The target is a tetratricopeptide repeat protein from Nostoc sp.

Target sequence: MNSAKTIKLLIKQVKYAENIRNYQEAEVLWLSIIKLKPDDVVAYVRLAKLLSDQNKTEAALALYQQALKIEPSVQIYTDLGIWLLGIRKPEEAIAAFQEALRLNPGHQNAAQAFNKLQHNSHDR

Starting minibinder sequence: MSDSDDEREELRARAIELLREIAEVIAGGKPSPSEVDRLVNRAINILIDSFEVIDDSEDAKAIARALFELLDELQELQQ

Here is the predicted structure of the unmutated complex.
């Protein structure tokens, strides 16, 4: 079975696993997809979200960073910034929102977050 | 009751209200991109405000987890 057919099958399987909330199986399947297609940005982001739900913070961060290395994205940087706020890392969140703004200076959520975080940092 | 307890309760109330609003939007179907942006911005503001009110507590982590999970579901509805 060639890699393209295998990846198609794994994607169908992971969507089914997520639909029935079998997140342990979904994690294994996303890892298998990454092994066969190391440049699949979606797989890295989906796996990062699953690992963050398990409090595997360092692994989730590495997966977000790998996704961004492959394809820088305003949406991924903004999601990363929000996630970093949720795990109480505001300095790293500032950097993520700043990168989102470098890609799209008009992105309102990233701009408002960056300005609010800079205001709090300045007051210290 | 201390001033920090009052600020924590106010932040928790804001978070609960926002969680209810996001859940209602999810139940109501496909939200507009501008509605999603407004809800995301409110969630970001609560997360940032929590640094001044909640030191590093399980309360802050629970709020952040609940918001992030509902925001993820909200964004999936737009796909």
């Amino acid at each position: 079975m060639n890699s393209a057919k295998t990846i198609k099958l794994l994607i169908k399987q992971v969507k089914y696993a997520e639909n029935i909330r079998n997140y342990q199986e979904a994690e294994v399947l996303w890892l298998s997809i990454i092994k066969l297609k190391p440049d699949d940005v979606v797989a890295y982001v989906r796996l990062a979200k699953l690992l963050s739900d398990q409090n595997k913070t360092e692994a989730a961060l590495a997966l977000y960073q790998q996704a961004l290395k492959i394809e820088p994205s305003v949406q991924i940087y903004t999601d990363l910034g929000i996630w970093l706020l949720g795990i109480r890392k505001p300095e790293e969140a500032i950097a993520a929102f700043q990168e989102a703004l470098r890609l799209n200076p008009g992105h309102q959520n990233a701009a408002q977050a960056f300005n609010k975080l800079q205001h709090n940092s300045h007051d210290r | 009751m201390s001033d920090s307890d009052d600020e924590r309760e106010e932040l928790r109330a804001r978070a609960i209200e926002l969680l209810r609003e996001i859940a209602e939007v999810i139940a109501g179907g496909k939200p507009s991109p501008s509605e999603v942006d407004r809800l995301v911005n409110r969630a970001i503001n609560i997360l940032i405000d929590s640094f001044e009110v909640i030191d590093d507590s399980e309360d802050a982590k629970a709020i952040a987890r609940a918001l992030f999970e509902l925001l993820d579901e909200l964004q999936e509805l737009q796909q």

All structures and effects on binding described here are computed, and should be read as plausible estimates rather than measurements.

## Trial 1: position 50

The first replacement is S to M at binder position 50, where the serine hydrogen-bonds to target R88 through both backbone and side chain. Predicted binding is greatly reduced, and the starting design is retained. The variant cannot be placed reliably on the target, so the lost hydroxyl is only a possible cause.

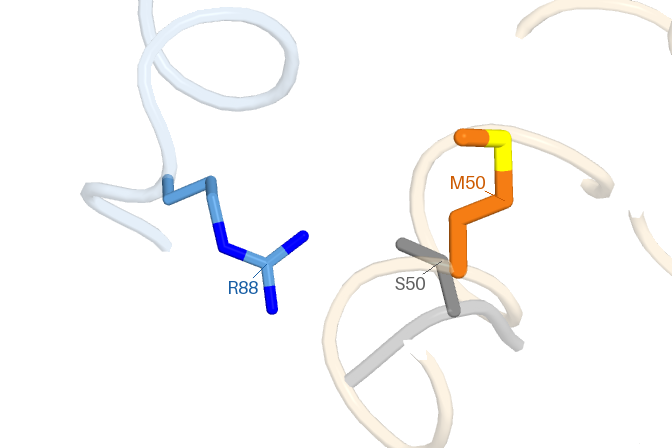
S to M at position 50 beside target R88, with the old side chain gray, the new one orange and the target blue. In every panel, a dashed line is a polar contact in that particular model; only those that persist from model to model count as bonds in the text.

## Trial 2: positions 12, 41, 51 and 76

This trial combines R to I at position 12, N to D at 41, F to I at 51 and E to Y at 76. Binder R12 has no steady partner, N41 hydrogen-bonds to target Q112, F51 rests against target L85, R88 and P90, and E76 forms a salt bridge with target R46.

The variant far outperforms the start in silico and becomes the best design so far. Its D41 bonds to target N109, while I51 lies against target R88 and P90 and adds a backbone hydrogen bond to that arginine. Binder Y76 only grazes the target, and I12 stays clear. The smaller isoleucine may let the backbone approach target R88, but no replacement can be credited individually.

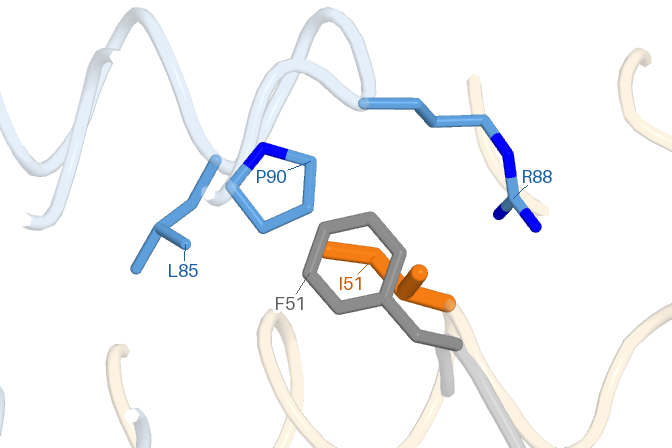
F to I at position 51, with target L85, R88 and P90.

## Trial 3: positions 49, 54, 65 and 71

The replacements are D to N at position 49, I to Y at 54, R to K at 65 and L to V at 71. Binder D49 forms a salt bridge with target K116, the I54 backbone bonds to target R88, and R65 and L71 brush target N55 and I82, respectively.

Predicted binding falls sharply, and none is kept. Binder Y54 preserves the backbone bond, but N49 only skims target K116, K65 grazes target D53, and V71 loses contact. Neutralizing position 49 plausibly contributes by removing the salt bridge.

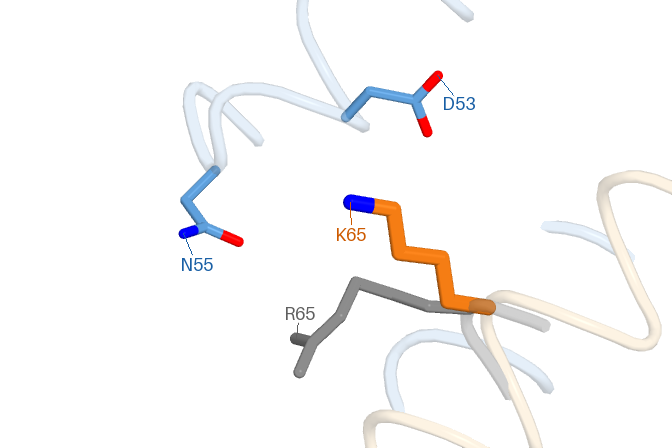
R to K at position 65, with target D53 and N55.

## Trial 4: position 45

N to D at position 45 alters a residue of the binder's second helix that leans on target K116. Predicted binding is essentially unchanged, so the asparagine stays. The aspartate meets the same lysine without forming a salt bridge, which may be why its charge adds little.

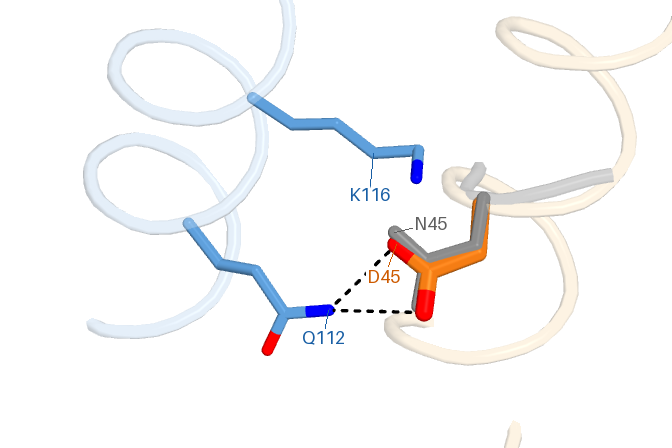
N to D at position 45, with target Q112 and K116.

## Trial 5: positions 45 and 50

N to D at position 45 is now paired with S to M at 50. Binder N45 lies against target K116, and S50 at this stage bonds to target R88 through its backbone alone.

The pair outperforms the best design so far in silico and is carried forward. Binder D45 adds a hydrogen bond to target Q112, M50 keeps the backbone bond, and I44, I51 and D56 gain contact with target N109, L85 and R88, respectively. Since the aspartate alone is neutral and the methionine harms the starting design, the benefit appears to depend on context. Serine may be easier to replace once its side-chain bond is already gone.

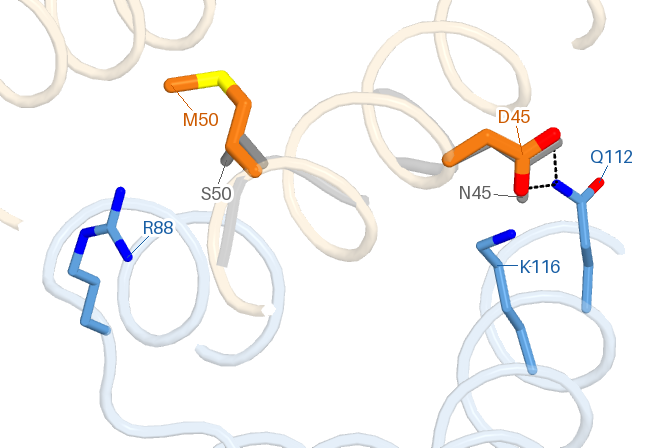
N to D at position 45 and S to M at 50, with target R88, Q112 and K116.

## Trial 6: positions 48 and 69

I to F at position 48 accompanies E to L at 69. Binder I48 nestles among target L85, K116 and L117, while E69 sits near the like-charged target D53. The variant underperforms heavily in silico and is discarded. No dependable bound arrangement emerges, so contacts cannot explain the result, although a phenyl ring may be too bulky at position 48.

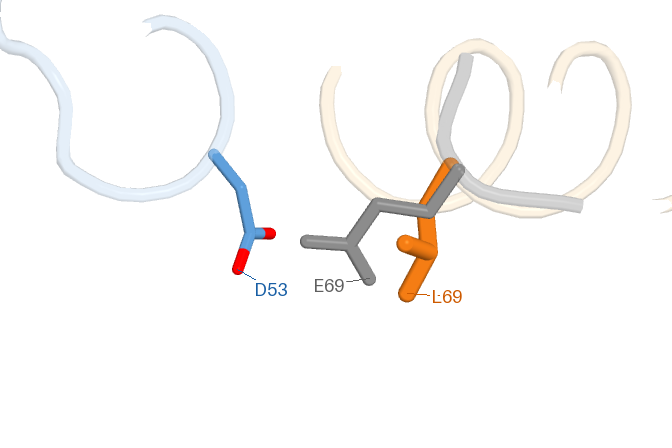
E to L at position 69 near target D53, with the variant laid onto the earlier design's pose.

## Trial 7: positions 60 and 76

A to I at position 60 and Y to A at 76 alter third-helix residues that lightly touch target R88 and K15, respectively. Predicted binding is much reduced, and both are dropped. Binder A76 has no steady partner, and although I60 still grazes target R88, binder M50, I51 and D56 lose interactions with it. The larger residue at 60 may disturb that cluster, though its effect is not isolated.

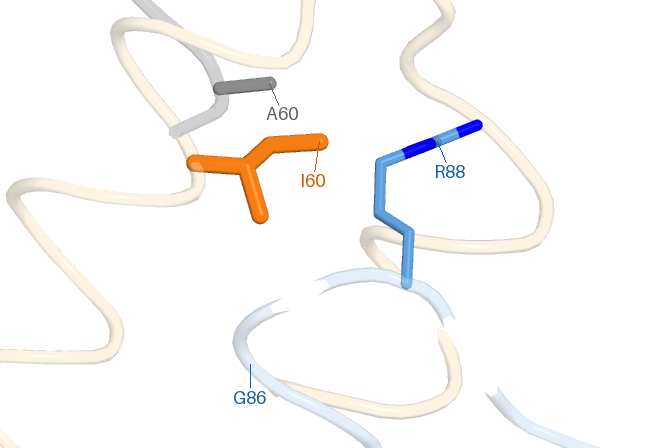
A to I at position 60, with target G86 and R88.

## Trial 8: position 69

E to K at position 69 reverses a negative charge that the third helix holds close to target D53. Predicted binding is improved, making this the best design so far. The lysine forms a salt bridge with that aspartate, so the likely reason is that repulsion has become attraction.

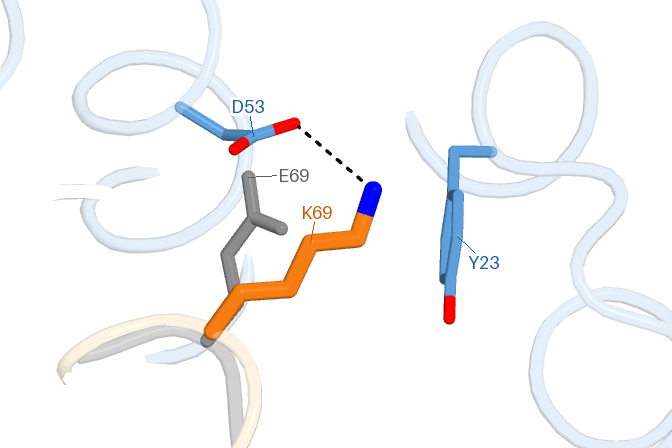
E to K at position 69, with target Y23 and D53.

## Trial 9: positions 45, 64, 65 and 73

This variant carries D to L at position 45, A to V at 64, R to Y at 65 and E to K at 73. Binder D45 engages target Q112 and K116, A64 sits against target G86, R65 hydrogen-bonds to target N55, and E73 forms a salt bridge with target R21.

It underperforms by a wide margin in silico and is rejected. The binder shifts, none of the new residues holds a steady contact, and the second helix loses interactions with target N109. Valine may crowd the close approach to target G86, but the movement obscures individual effects.

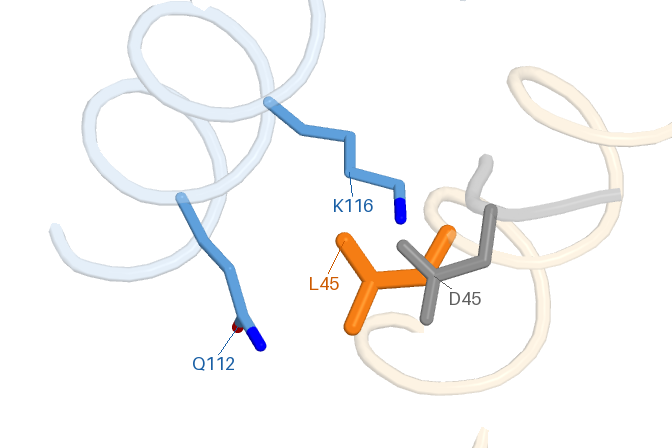
D to L at position 45, with target Q112 and K116.

## Trial 10: positions 51 and 56

Here I to Y at position 51 joins D to Q at 56. Binder I51 contacts target L85, R88 and P90, and the loop residue D56 forms a salt bridge with target R88. A large reduction in predicted binding rules out the pair. Binder Y51 no longer meets target L85, and the neutral Q56 only brushes the arginine; either loss could contribute.

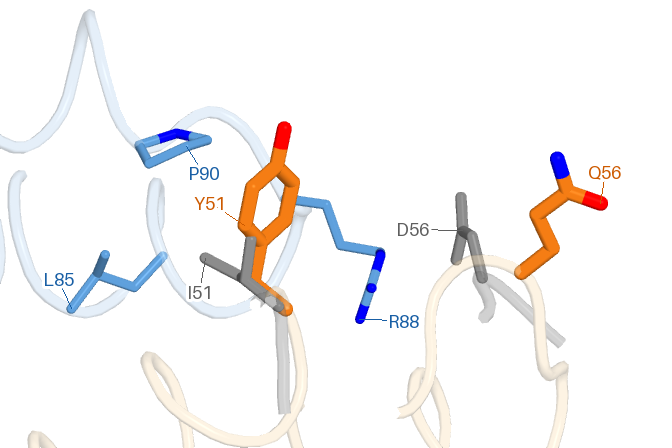
I to Y at position 51 and D to Q at 56, with target L85, R88 and P90.

## Trial 11: positions 44 and 73

The replacements are I to M at position 44 and E to A at 73. Binder I44 fits against target I82, N109 and A113, while E73 pairs with target R21. The variant underperforms in silico and is not kept. Methionine preserves the old contacts and also reaches target F97, but the bridge to target R21 disappears, as does the bond from binder D45 to target Q112. The extra packing apparently fails to offset these polar losses.

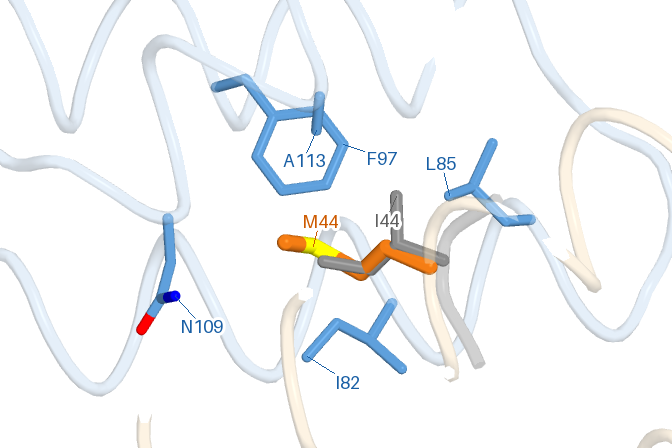
I to M at position 44, with target I82, L85, F97, N109 and A113.

## Trial 12: positions 50, 55, 65 and 71

M to D at position 50 comes with D to E at 55, R to Y at 65 and L to M at 71. The binder's M50 backbone bonds to target R88 and its R65 to target N55, while D55 and L71 skim target R88 and I82, respectively.

Predicted binding drops steeply, and the best design so far stands. The binder adopts a different orientation in which none of the new residues steadily touches the target, leaving the cause unresolved.

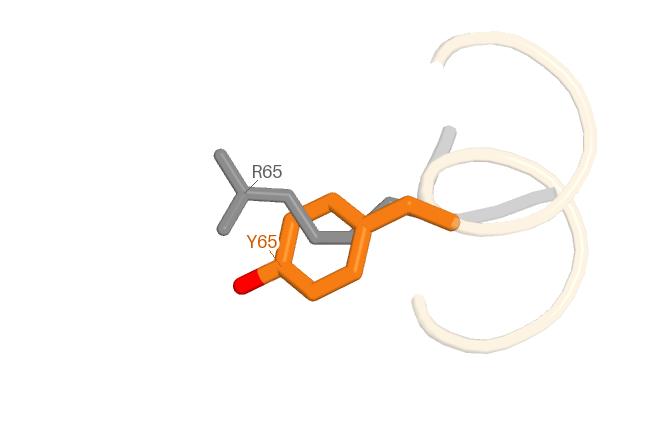
R to Y at position 65, with the old binder laid onto the new pose and no target residue near enough to draw.

## Trial 13: position 56

D to H at position 56 changes only the loop aspartate that pairs with target R88. Predicted binding is reduced, so the aspartate remains. Histidine finds no steady partner, and binder D45 also loses its bond to target Q112. A mostly neutral ring is probably a poor substitute for a carboxylate beside arginine.

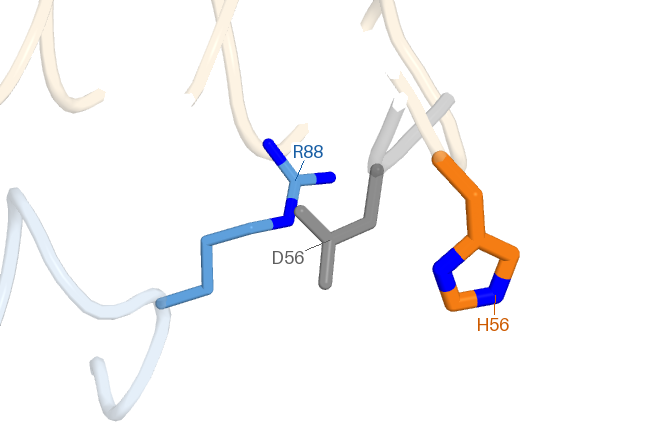
D to H at position 56, with target R88.

## Trial 14: positions 50 and 56

M to T at position 50 and D to Y at 56 both alter partners of target R88, held by a backbone bond and a salt bridge, respectively. In silico, the pair underperforms severely and is set aside. Threonine keeps the backbone bond, but tyrosine lies against the arginine without pairing charges. Target D53 also switches its salt bridge from binder K69 to R65. The result is consistent with a preference for negative charge at 56.

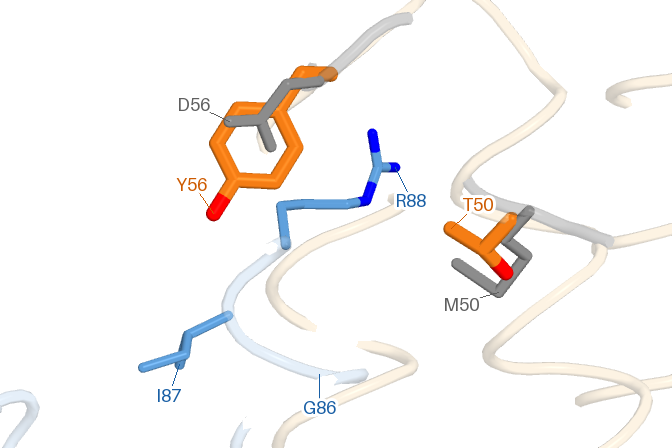
D to Y at position 56 and M to T at 50, with target G86, I87 and R88.

## Trial 15: positions 41 and 76

D to N at position 41 and Y to E at 76 restore two starting residues. Binder D41 hydrogen-bonds to target Q108, N109 and Q112, and Y76 rests on target R46. Predicted binding stays about level, and the pair is not adopted. Binder N41 still bonds to target N109 and Q112, while E76 regains its salt bridge with target R46. This tolerance hints that the gain in trial 2 owes more to its other replacements, of which only I51 meets the target.

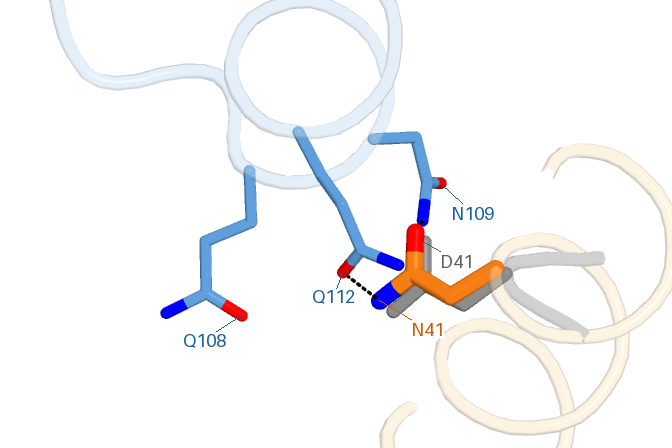
D to N at position 41, with target Q108, N109 and Q112.

## Trial 16: position 45

D to L at position 45 is tested alone, replacing a residue that bonds to target Q112 and leans on target K116. The variant strongly underperforms in silico and is rejected. Leucine still touches the lysine but cannot supply the hydrogen bond, and binder M50 loses its backbone bond to target R88. Because asparagine and aspartate perform alike in trial 4, polarity probably matters more here than charge.

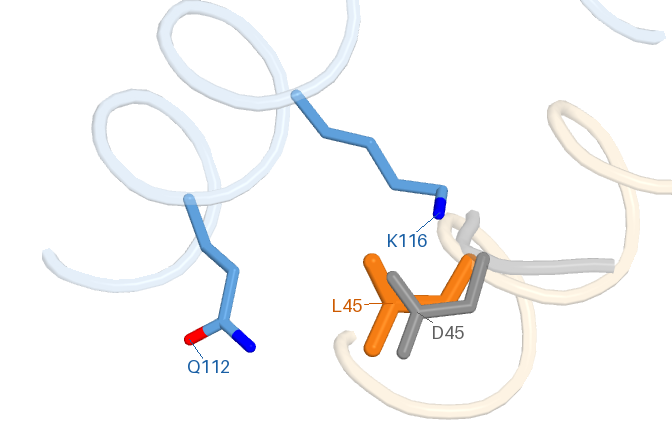
D to L at position 45, beside target Q112 and K116.

## Trial 17: positions 54 and 73

I to V at position 54 is combined with E to R at 73. The binder's I54 backbone bonds to target R88, and E73 pairs with target R21. There is no appreciable change in predicted binding, and neither is carried forward. Valine keeps the backbone bond, whereas the new arginine has no steady contact, suggesting that the bridge to target R21 is dispensable.

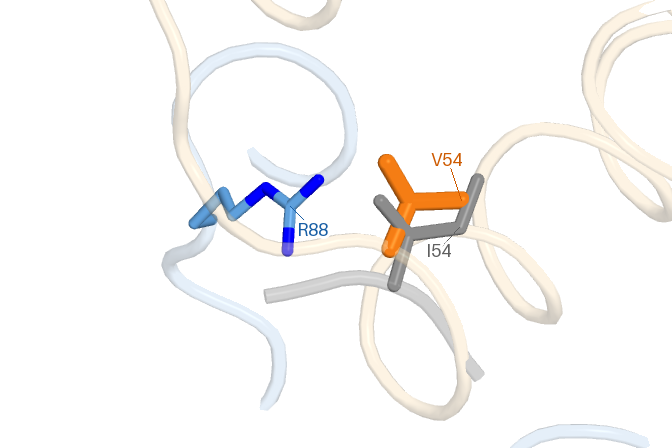
I to V at position 54, with target R88.

## Trial 18: positions 51, 52, 73 and 75

The replacements are I to A at position 51, E to I at 52, E to A at 73 and Q to L at 75. Binder I51 covers target L85, R88 and P90, E52 hydrogen-bonds to target N120, and E73 pairs with target R21. Binder Q75 grazes the target's K49, Q75 and D79.

Predicted binding is greatly reduced, and none is retained. Binder A51 reaches only target P90, I52 touches target N120 without a hydrogen bond, and A73 and L75 lack steady partners. Contacts with target N109 and Q112 also thin out. Lost packing at 51 is a plausible contributor, though it is not tested separately.

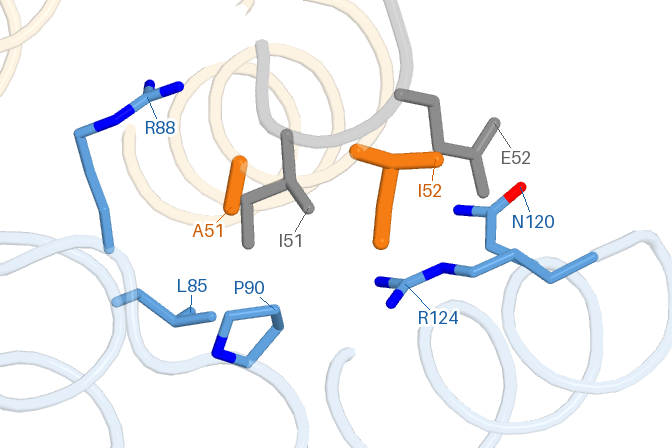
I to A at position 51 and E to I at 52, with target L85, R88, P90, N120 and R124.

## The resulting interface

The best design overall comes from trial 8 and far outperforms the start in silico. It carries I12, D41, D45, M50, I51, K69 and Y76, and its interface is predicted with confidence.

Final sequence: MSDSDDEREELIARAIELLREIAEVIAGGKPSPSEVDRLVDRAIDILIDMIEVIDDSEDAKAIARALFKLLDELQYLQQ

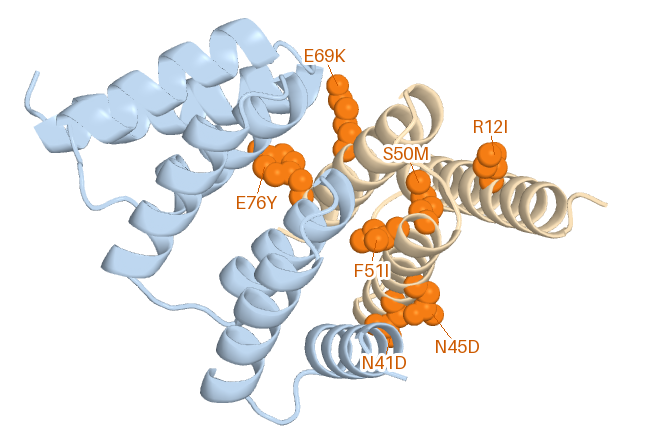
The whole final complex, with the target pale blue, the binder pale orange and side chains that differ from the start as orange spheres.

The predictions favor a hydrophobic center in which binder I44, L47, I48, I51 and F68 cover target I82, W83, L85, P90, A113 and L117, with the small binder A64 against target G86. Isoleucine appears well suited to 44, 48 and 51, although alternatives are tested only alongside other replacements.

Around this center, they favor complementary polar groups, most clearly a lysine at 69 facing target D53, an aspartate at 56 facing target R88, and a polar residue at 45 near target Q112. Target R88 also bonds to the binder backbone at 50 and 54. The best design keeps salt bridges from binder D49 to target K116 and from binder D72 to target R46 and K49, though neither is probed alone. Binder positions 41, 54, 73 and 76 tolerate some variation.

The predictions argue against an acidic residue facing target D53, leucine at 45 and loss of the negative charge at 56. More tentatively, they disfavor added bulk at 48, 60 or 64, and an aromatic or very small side chain at 51.